# Side-chain swaps in a minibinder for Methanolobus phosphoserine phosphatase

The target is a protein annotated as a phosphoserine phosphatase from Methanolobus, and the chain used here may be just one domain of it.

Target sequence: MSDSAQDGTAVDITTYEKQELLEKVIDKHKRFLDEYTSELSGIENRMESLNSVISSSKQKKEEMNSKLDILAEKRQLFYHQAEKELDDLKSLAEGDSAFLKALREVSAEVSKAKTQLPPEEEKKIVNSILENLSSLSPDNSNIRDAVALAKARVNDALASSTELSSIKNSDVDFDKEKADSEKELNEIAPRHKWLENRIGSHREALDYWKKLSSGQENEVKA

The starting binder is a 66-residue miniprotein with three helices: GFEERRAAAIREAESLIREVRRSGLSEAEKRATISILSLFHSGLKYYEISPMFLEEFEELLAIFRQ

Predicted structure:
């Protein structure tokens, strides 16, 4: 141990070559920059993918909700049209009490089918309606055309109900997909910000040490 | 805090320079070592530095006491 500023309990002073030390510091910052910029690029690609999923999931849910509304409106419209045809038929059936009784019974079934029923119960009632309408044997072509139209409208209403049920059974995943993506986006956002700050700091330090290595000390700024 | 650590690093650089001047090192070794320590002292004292950069100066000063 050599002489020191203190009584001989002084710490050993290790010497270094200036250029070698500066090169090691510069290489350290270059290595961190390479590593951090590679990781940042990967995170930014993942964030872009997650934002794309979030936008797609929101749009798909909006489209599904719009389609459900349209089908619910169509279902009600078609049953209403069937009821209107049956009411017109009752006017044509005056004087035929058996035919009029059959029409009243079918109208009651249509009114029940319009309510909020389980899909299997609605289908059962619609099949009964169609069977009862098919068992009518009118000689009048105007009555036959009206019966055919009522059958068609009841079938159209059931088709709308079936599609509603199919869509509702497939419904659940859009909210979960979006929530999972938002959660991951929130989890990686702090690391993204940390990497940006660290890269900036390493670039500033690298510029500082490169200027010092060139011997241009008066050109170095904070 | 940051400013306390920065002030301590400035004092350490100054202390190291004094210790090198008083050491039994050759004049060439003294001149080379003081040149390096003066760069660290100047960076710490006269420039705005980040917390990461302060940590680097602290580490660099420490290698001279190994």
């Amino acid at each position: 141990m050599s002489d020191s500023a203190q009584d001989g309990t002084a710490v050993d002073i290790t010497t270094y070559e200036k250029q070698e030390l500066l090169e090691k510091v510069i290489d350290k910052h270059k290595r961190f920059l390479d590593e951090y910029t590679s990781e940042l690029s990967g995170i930014e690609n993942r964030m872009e993918s997650l934002n794309s999923v979030i936008s797609s999931s929101k749009q798909k849910k909006e489209e599904m909700n719009s389609k459900l509304d349209i089908l619910a409106e169509k279902r009600q419209l078609f049953y209403h049209q069937a009821e209107k045809e049956l009411d017109d038929l009752k006017s044509l059936a005056e004087g035929d009490s058996a035919f009029l009784k059959a029409l009243r019974e079918v109208s009651a079934e249509v009114s029940k089918a319009k309510t909020q029923l389980p899909p299997e119960e609605e289908k059962k009632i619609v099949n009964s309606i169609l069977e009862n309408l098919s068992s009518l044997s009118p000689d009048n072509s105007n009555i036959r055309d009206a019966v055919a139209l009522a059958k068609a409208r009841v079938n159209d209403a059931l088709a709308s109900s079936t599609e509603l049920s199919s869509i509702k059974n497939s419904d659940v995943d859009f909210d979960k997909e979006k929530a999972d993506s938002e959660k991951e986006l929130n989890e990686i956002a702090p690391r993204h910000k940390w990497l940006e700050n660290r890269i900036g700091s390493h670039r500033e330090a690298l510029d500082y040490w490169k200027k010092l290595s060139s011997g241009q000390e008066n050109e170095v700024k904070a | 805090g940051f400013e306390e650590r920065r002030a301590a690093a400035i004092r350490e650089a100054e202390s190291l320079i004094r210790e090198v001047r008083r050491s039994g090192l050759s004049e060439a070794e003294k001149r080379a070592t003081i040149s390096i320590l003066s760069l660290f002292h100047s960076g710490l004292k006269y420039y705005e530095i980040s917390p990461m950069f302060l940590e680097e100066f602290e580490e660099l000063l420490a290698i001279f006491r190994q």

The site brings together both ends of the target chain. An N-terminal loop, Ile13 to Glu17, leads into a helix bearing Lys18, Leu21, Val25, Lys28 and His29. A C-terminal helix supplies Ala205, Tyr208, Trp209 and Leu212, and runs into a polar tail.

All structures and binding effects described here are computed, not measured. Each design is made from the best one so far, called the reference, and compared with it.

## Ile63Phe

Binder Ile63, near the end of helix 3, lies against target Tyr16 and Leu21, with a backbone hydrogen bond to Tyr16. Phenylalanine here is expected to hurt, so isoleucine stays. No reliable bound arrangement emerges, which leaves no new contacts to inspect, but a rigid ring may be hard to fit against these two residues.

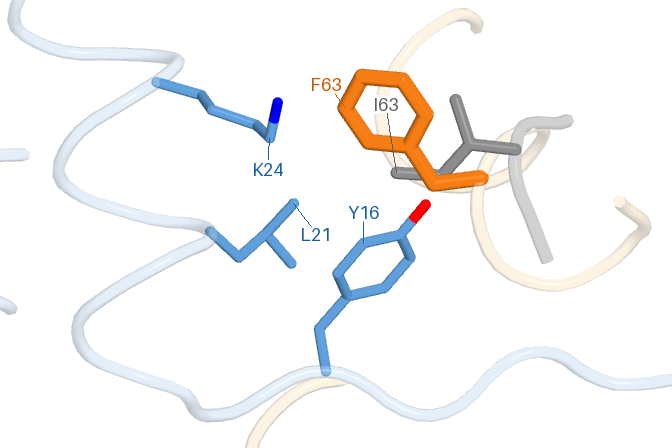
Ile63Phe beside target Tyr16, Leu21 and Lys24, with the old side chain gray, the new one orange and the target's residues blue. In every panel, a dashed line is a polar contact in that particular model; the text goes by what most predictions agree on, which may be fewer bonds.

## Phe64Met

Next door, binder Phe64 also rests on target Tyr16 and Leu21, while its backbone pairs with that of Thr14. The swap to methionine is expected to hurt and is dropped. The binder's placement becomes uncertain, perhaps because a flexible chain cannot replace the ring's broad packing surface.

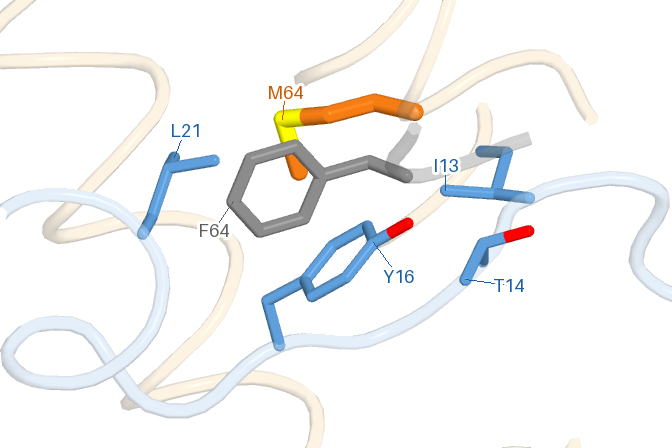
Phe64Met with target Ile13, Thr14, Tyr16 and Leu21.

## Leu39Trp

This design puts tryptophan in binder helix 2, where Leu39 touches target Lys18 and Leu212. That is expected to hurt, and the reference is unchanged. The complex cannot be modelled with confidence. Since the leucine bridges the two target helices, an indole could simply be too large for the space.

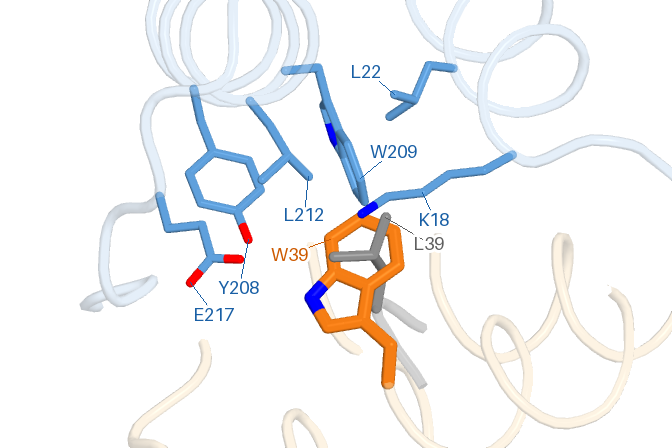
Leu39Trp among target residues including Lys18, Trp209 and Leu212.

## Met52Leu

Binder Met52, early in helix 3, lies along target Arg198, Ser201 and His202. Leucine is expected to make little difference and is not kept. It still meets Ser201 and His202 but no longer reaches Arg198, suggesting that this outer contact contributes little.

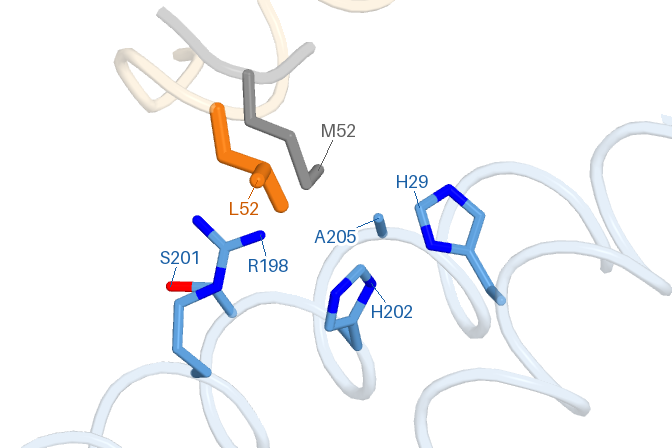
Met52Leu near target His29, Arg198, Ser201, His202 and Ala205.

## Phe64Val

Valine now replaces binder Phe64, the ring that covers target Tyr16 and Leu21. The swap is expected to hurt, so phenylalanine remains. There is no trustworthy bound model to examine. Valine is much smaller and less suited to a helix, and together with the methionine result this suggests that hydrophobicity alone is insufficient here.

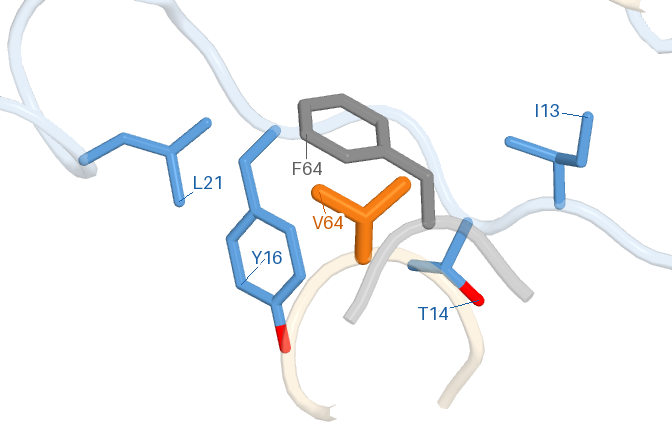
Phe64Val alongside target Ile13, Thr14, Tyr16 and Leu21.

## Ile63Met

Binder Ile63, against target Tyr16 and Leu21, becomes methionine. This is expected to help greatly, and the design becomes the reference. Met63 has the same packing partners and the same backbone hydrogen bond to Tyr16, so the contacts alone do not explain the gain. An unbranched, flexible chain may settle onto this surface better than either branched isoleucine or rigid phenylalanine.

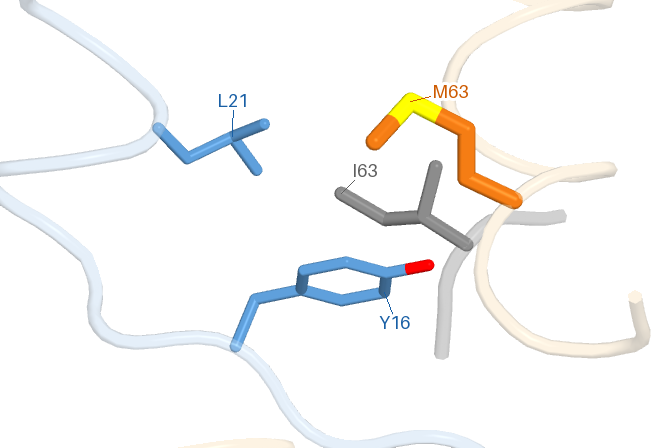
Ile63Met against target Tyr16 and Leu21.

## Phe40Leu

In the new reference, binder Phe40 reaches from helix 2 to target Trp209. Trading it for leucine is expected to hurt, and the ring is retained. Leu40 still touches Trp209, and binder Ile36 picks up target Glu17, but binder Phe53 loses Trp209 and Met52 loses target Arg198. The cost may come from these shifts in the surrounding packing more than from position 40 itself.

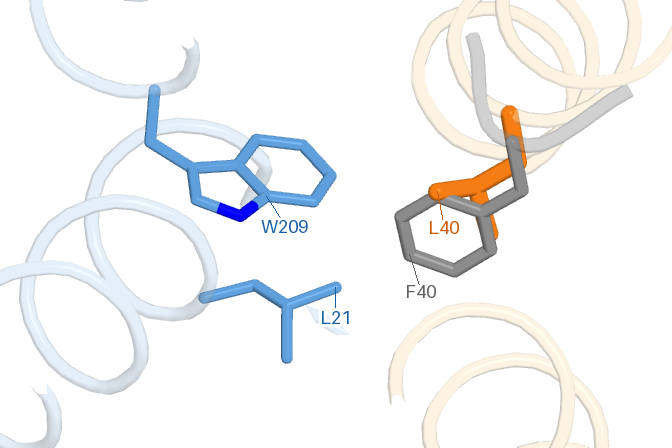
Phe40Leu with target Leu21 and Trp209.

## Leu16Phe

Binder Leu16, in helix 1, only grazes target Ile13. With phenylalanine in its place, the swap is expected to hurt badly and is discarded. The ring makes no lasting target contact. Elsewhere, binder Ile36 gains target Leu21, while binder Phe57 loses target Tyr208. An indirect effect seems plausible, with the extra bulk disturbing how the binder's own helices fit together.

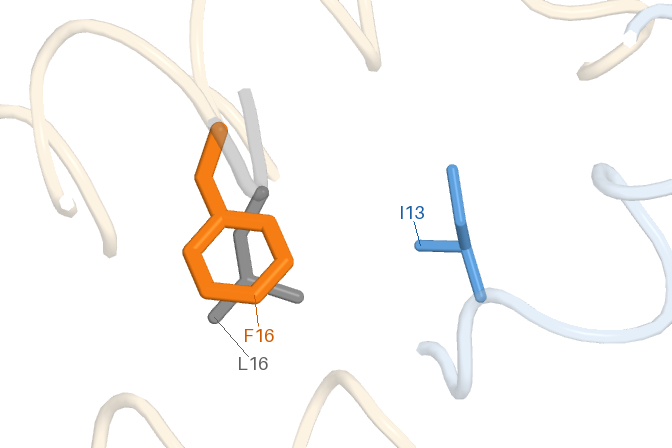
Leu16Phe near target Ile13.

## Glu56Asp

Binder Glu56, in the middle of helix 3, forms a salt bridge with target Lys28, hydrogen bonds to His29 and Trp209, and leans on His29. Shortening it to aspartate is expected to help, and Asp56 joins Met63 in the reference.

The polar bonds all survive, and Asp56 adds packing against target Val25 and Trp209. Binder Phe40 gains target Leu21, and binder Met52 exchanges target Arg198 for His29 and Ala205. Binder Ser35 loses its hydrogen bond to target Lys18, and binder Tyr47 leaves target Tyr208. In this setting, the shorter acid may let helix 3 sit closer to the target.

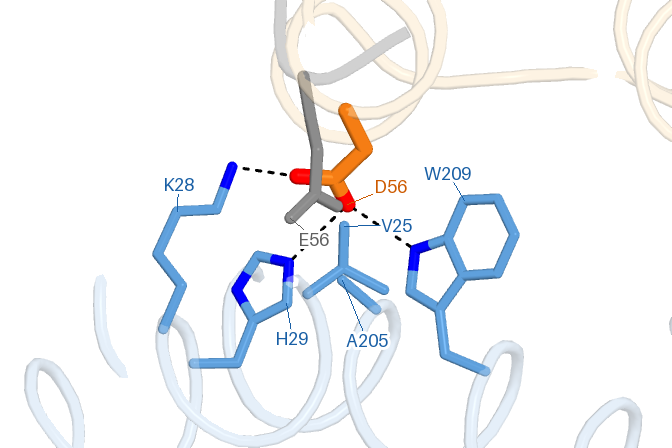
Glu56Asp among target Val25, Lys28, His29, Ala205 and Trp209.

## Arg65Leu

At the end of helix 3, binder Arg65 brushes target Val11, Asp12 and Ile13. No real change is expected from leucine, so arginine stays. Leu65 is just as loosely associated with those residues, and the position probably lies too far out for its chemistry to matter much.

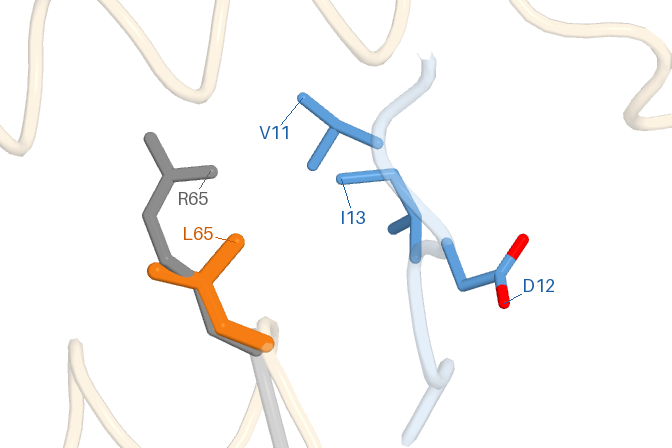
Arg65Leu beside target Val11, Asp12 and Ile13.

## Asp56Trp

Tryptophan replaces binder Asp56, which bonds to target Lys28, His29 and Trp209 and touches Val25. The swap is expected to hurt severely and is rejected. No dependable docked arrangement is found. The likely trouble is that an indole can neither pair with lysine's charge nor accept hydrogen bonds as a carboxylate does, and it needs far more room.

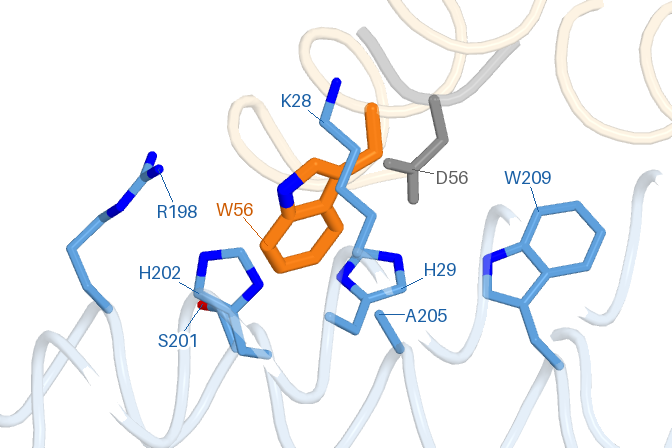
Asp56Trp with target residues including Lys28, His29, Ala205 and Trp209.

## Glu19Leu

Binder Glu19, on helix 1, makes only glancing contact with target Thr9, Val11 and Ile13. Leucine is expected neither to help nor to hurt, and the reference stands. It does settle against Ile13, but that hydrophobic contact at the rim apparently adds little.

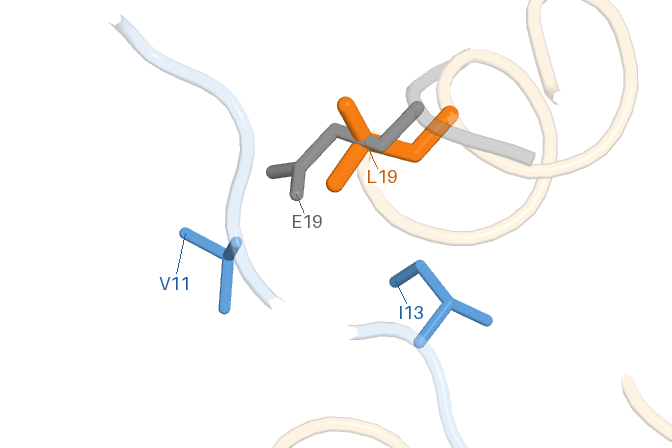
Glu19Leu next to target Val11 and Ile13.

## Gly43Gln and Phe53Val

Two binder positions change together. Gly43 in helix 2 scarcely reaches target Tyr208, while Phe53 in helix 3 lies across target Glu204, Ala205 and Tyr208. Glutamine at 43 with valine at 53 is expected to help, and both enter the reference.

Gln43 hydrogen bonds to target Tyr208 and rests on Leu212, while Val53 fits against Ala205, Tyr208 and Trp209. Binder Tyr46 gains a backbone-to-backbone hydrogen bond with target Lys221. Binder Arg6 also meets that lysine, bringing like charges close, and binder Phe40 loses Trp209. Glutamine may fill a gap and steady its helix, and valine may allow a closer approach, but neither is tested alone, so the credit belongs to the pair.

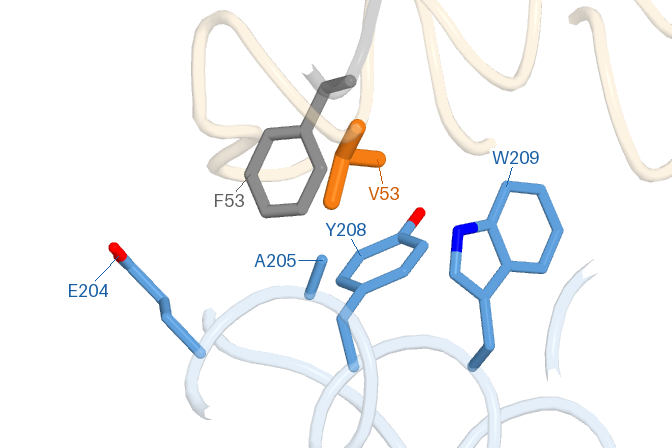
Phe53Val against target Glu204, Ala205, Tyr208 and Trp209.

## Phe57Tyr

Binder Phe57, in helix 3, contacts target Tyr208 and Trp209. Adding a hydroxyl to make tyrosine is expected to be neutral, and the swap is not carried forward. Tyr57 keeps both contacts and hydrogen bonds to Tyr208. The new bond may only repay the cost of taking the hydroxyl out of water.

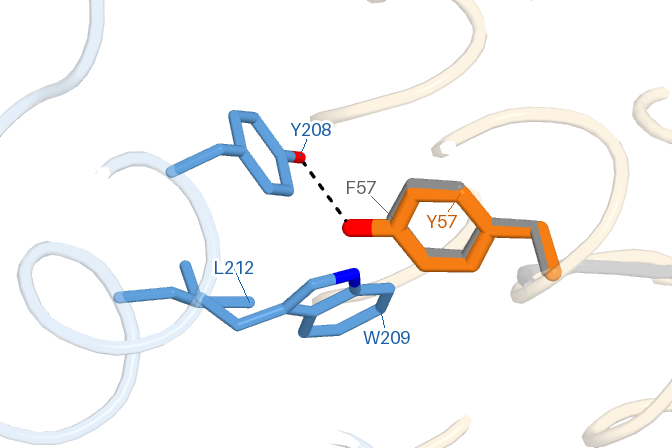
Phe57Tyr with target Tyr208, Trp209 and Leu212.

## Met52Gln

Binder Met52 now touches target His29, Ser201, His202 and Ala205. Glutamine, similar in length but polar, is expected to leave binding much as it is, so methionine remains. Gln52 retains His29 and Ala205 and gives up the other two for a hydrogen bond to target Arg198, seemingly an even trade.

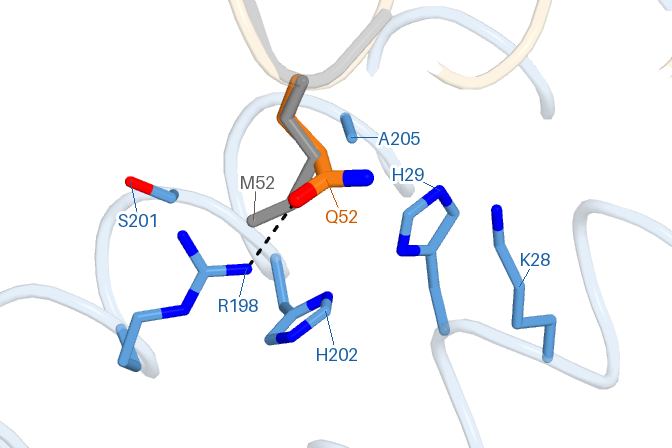
Met52Gln among target residues including His29, Arg198 and Ala205.

## Phe40Ile

In the current reference, binder Phe40 rests on target Leu21 alone. Little effect is expected from isoleucine, and it is not adopted. Ile40 has no persistent target contact, but binder Ile36 takes up Leu21 and binder Leu60 reaches target Val25. These neighbours may compensate. Both the side chain and its surroundings differ from the leucine design, so either could explain the milder outcome.

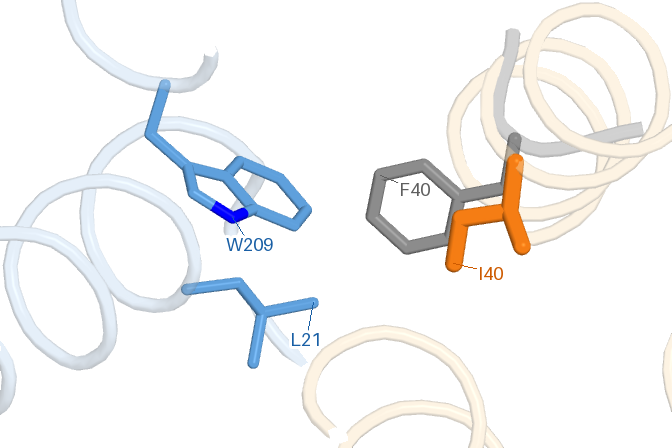
Phe40Ile near target Leu21 and Trp209.

## Leu25Phe

Binder Leu25, in the loop after helix 1, sits against target Ile13 and Thr15. Phenylalanine is expected to do about as well, which leaves the reference in place. The ring keeps both partners, and binder Leu16 and Glu19 also come to rest on Ile13. Once again, more contact around Ile13 brings no clear predicted benefit.

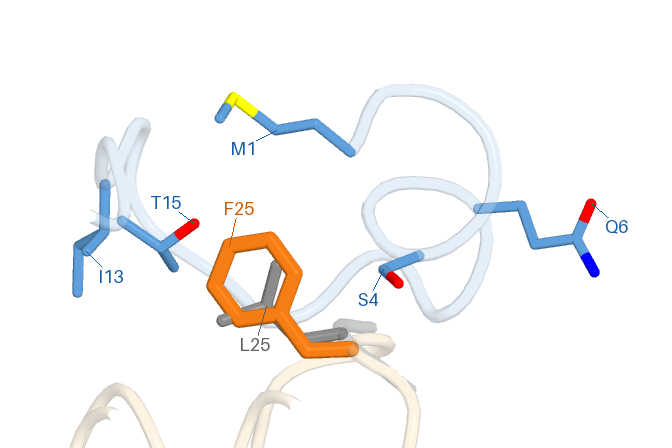
Leu25Phe with target residues including Ile13 and Thr15.

## Asp56Glu

Binder Asp56, bonded to target Lys28, His29 and Trp209 and touching Val25, returns to glutamate. The expected effect is negligible, and aspartate stays. Glu56 preserves the salt bridge and hydrogen bonds. It loses Val25, which binder Leu60 picks up, and binder Met63 loses target Lys24. Aspartate's earlier advantage therefore seems to depend on context, and with Gln43 and Val53 present either acid serves.

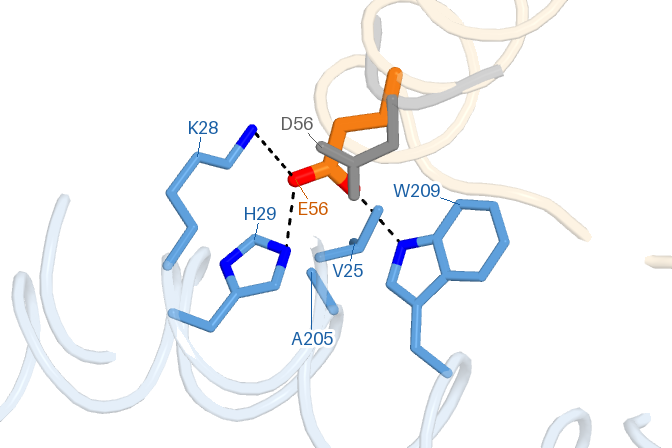
Asp56Glu amid target Val25, Lys28, His29, Ala205 and Trp209.

## Gly43Gln, Phe53Val, Glu56Asp and Ile63Met together

The best design overall carries these four swaps, which together are expected to help greatly relative to the start.

Its sequence is: GFEERRAAAIREAESLIREVRRSGLSEAEKRATISILSLFHSQLKYYEISPMVLEDFEELLAMFRQ

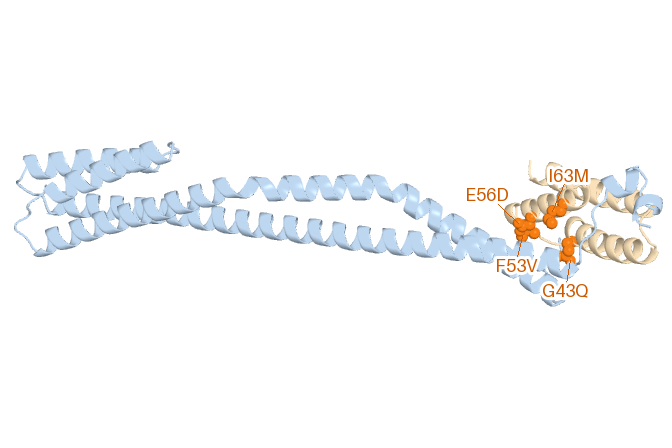
The whole final complex, with the target pale blue, the binder pale orange and the side chains that differ from the start as orange spheres.

## What this target wants from a binder

Against target Tyr16 and Leu21, the predictions favor flexible methionine at binder position 63 and phenylalanine at 64, with backbone hydrogen bonds to the target's N-terminal loop. At the centre, they favor an acid at 56 to engage target Lys28, His29 and Trp209. Aspartate matches or beats glutamate, depending on its surroundings.

Along the target's C-terminal helix, the preferred combination is Gln43 with a compact Val53, supported by Leu39 and either phenylalanine or tyrosine at 57. In the final model, binder Leu60 bridges target Leu21 and Trp209, and binder Tyr46 to Glu48 hydrogen bond to the target's tail, although no swap tests these positions.

The predictions argue against tryptophan at binder positions 39 and 56, phenylalanine at 63, and methionine or valine at 64. They also strongly disfavor phenylalanine at 16, even though that position hardly meets the target. Phenylalanine is the safe choice at 40, where replacements give mixed results. Positions 19, 25, 52 and 65 tolerate the swaps tried, but none of those improves predicted binding.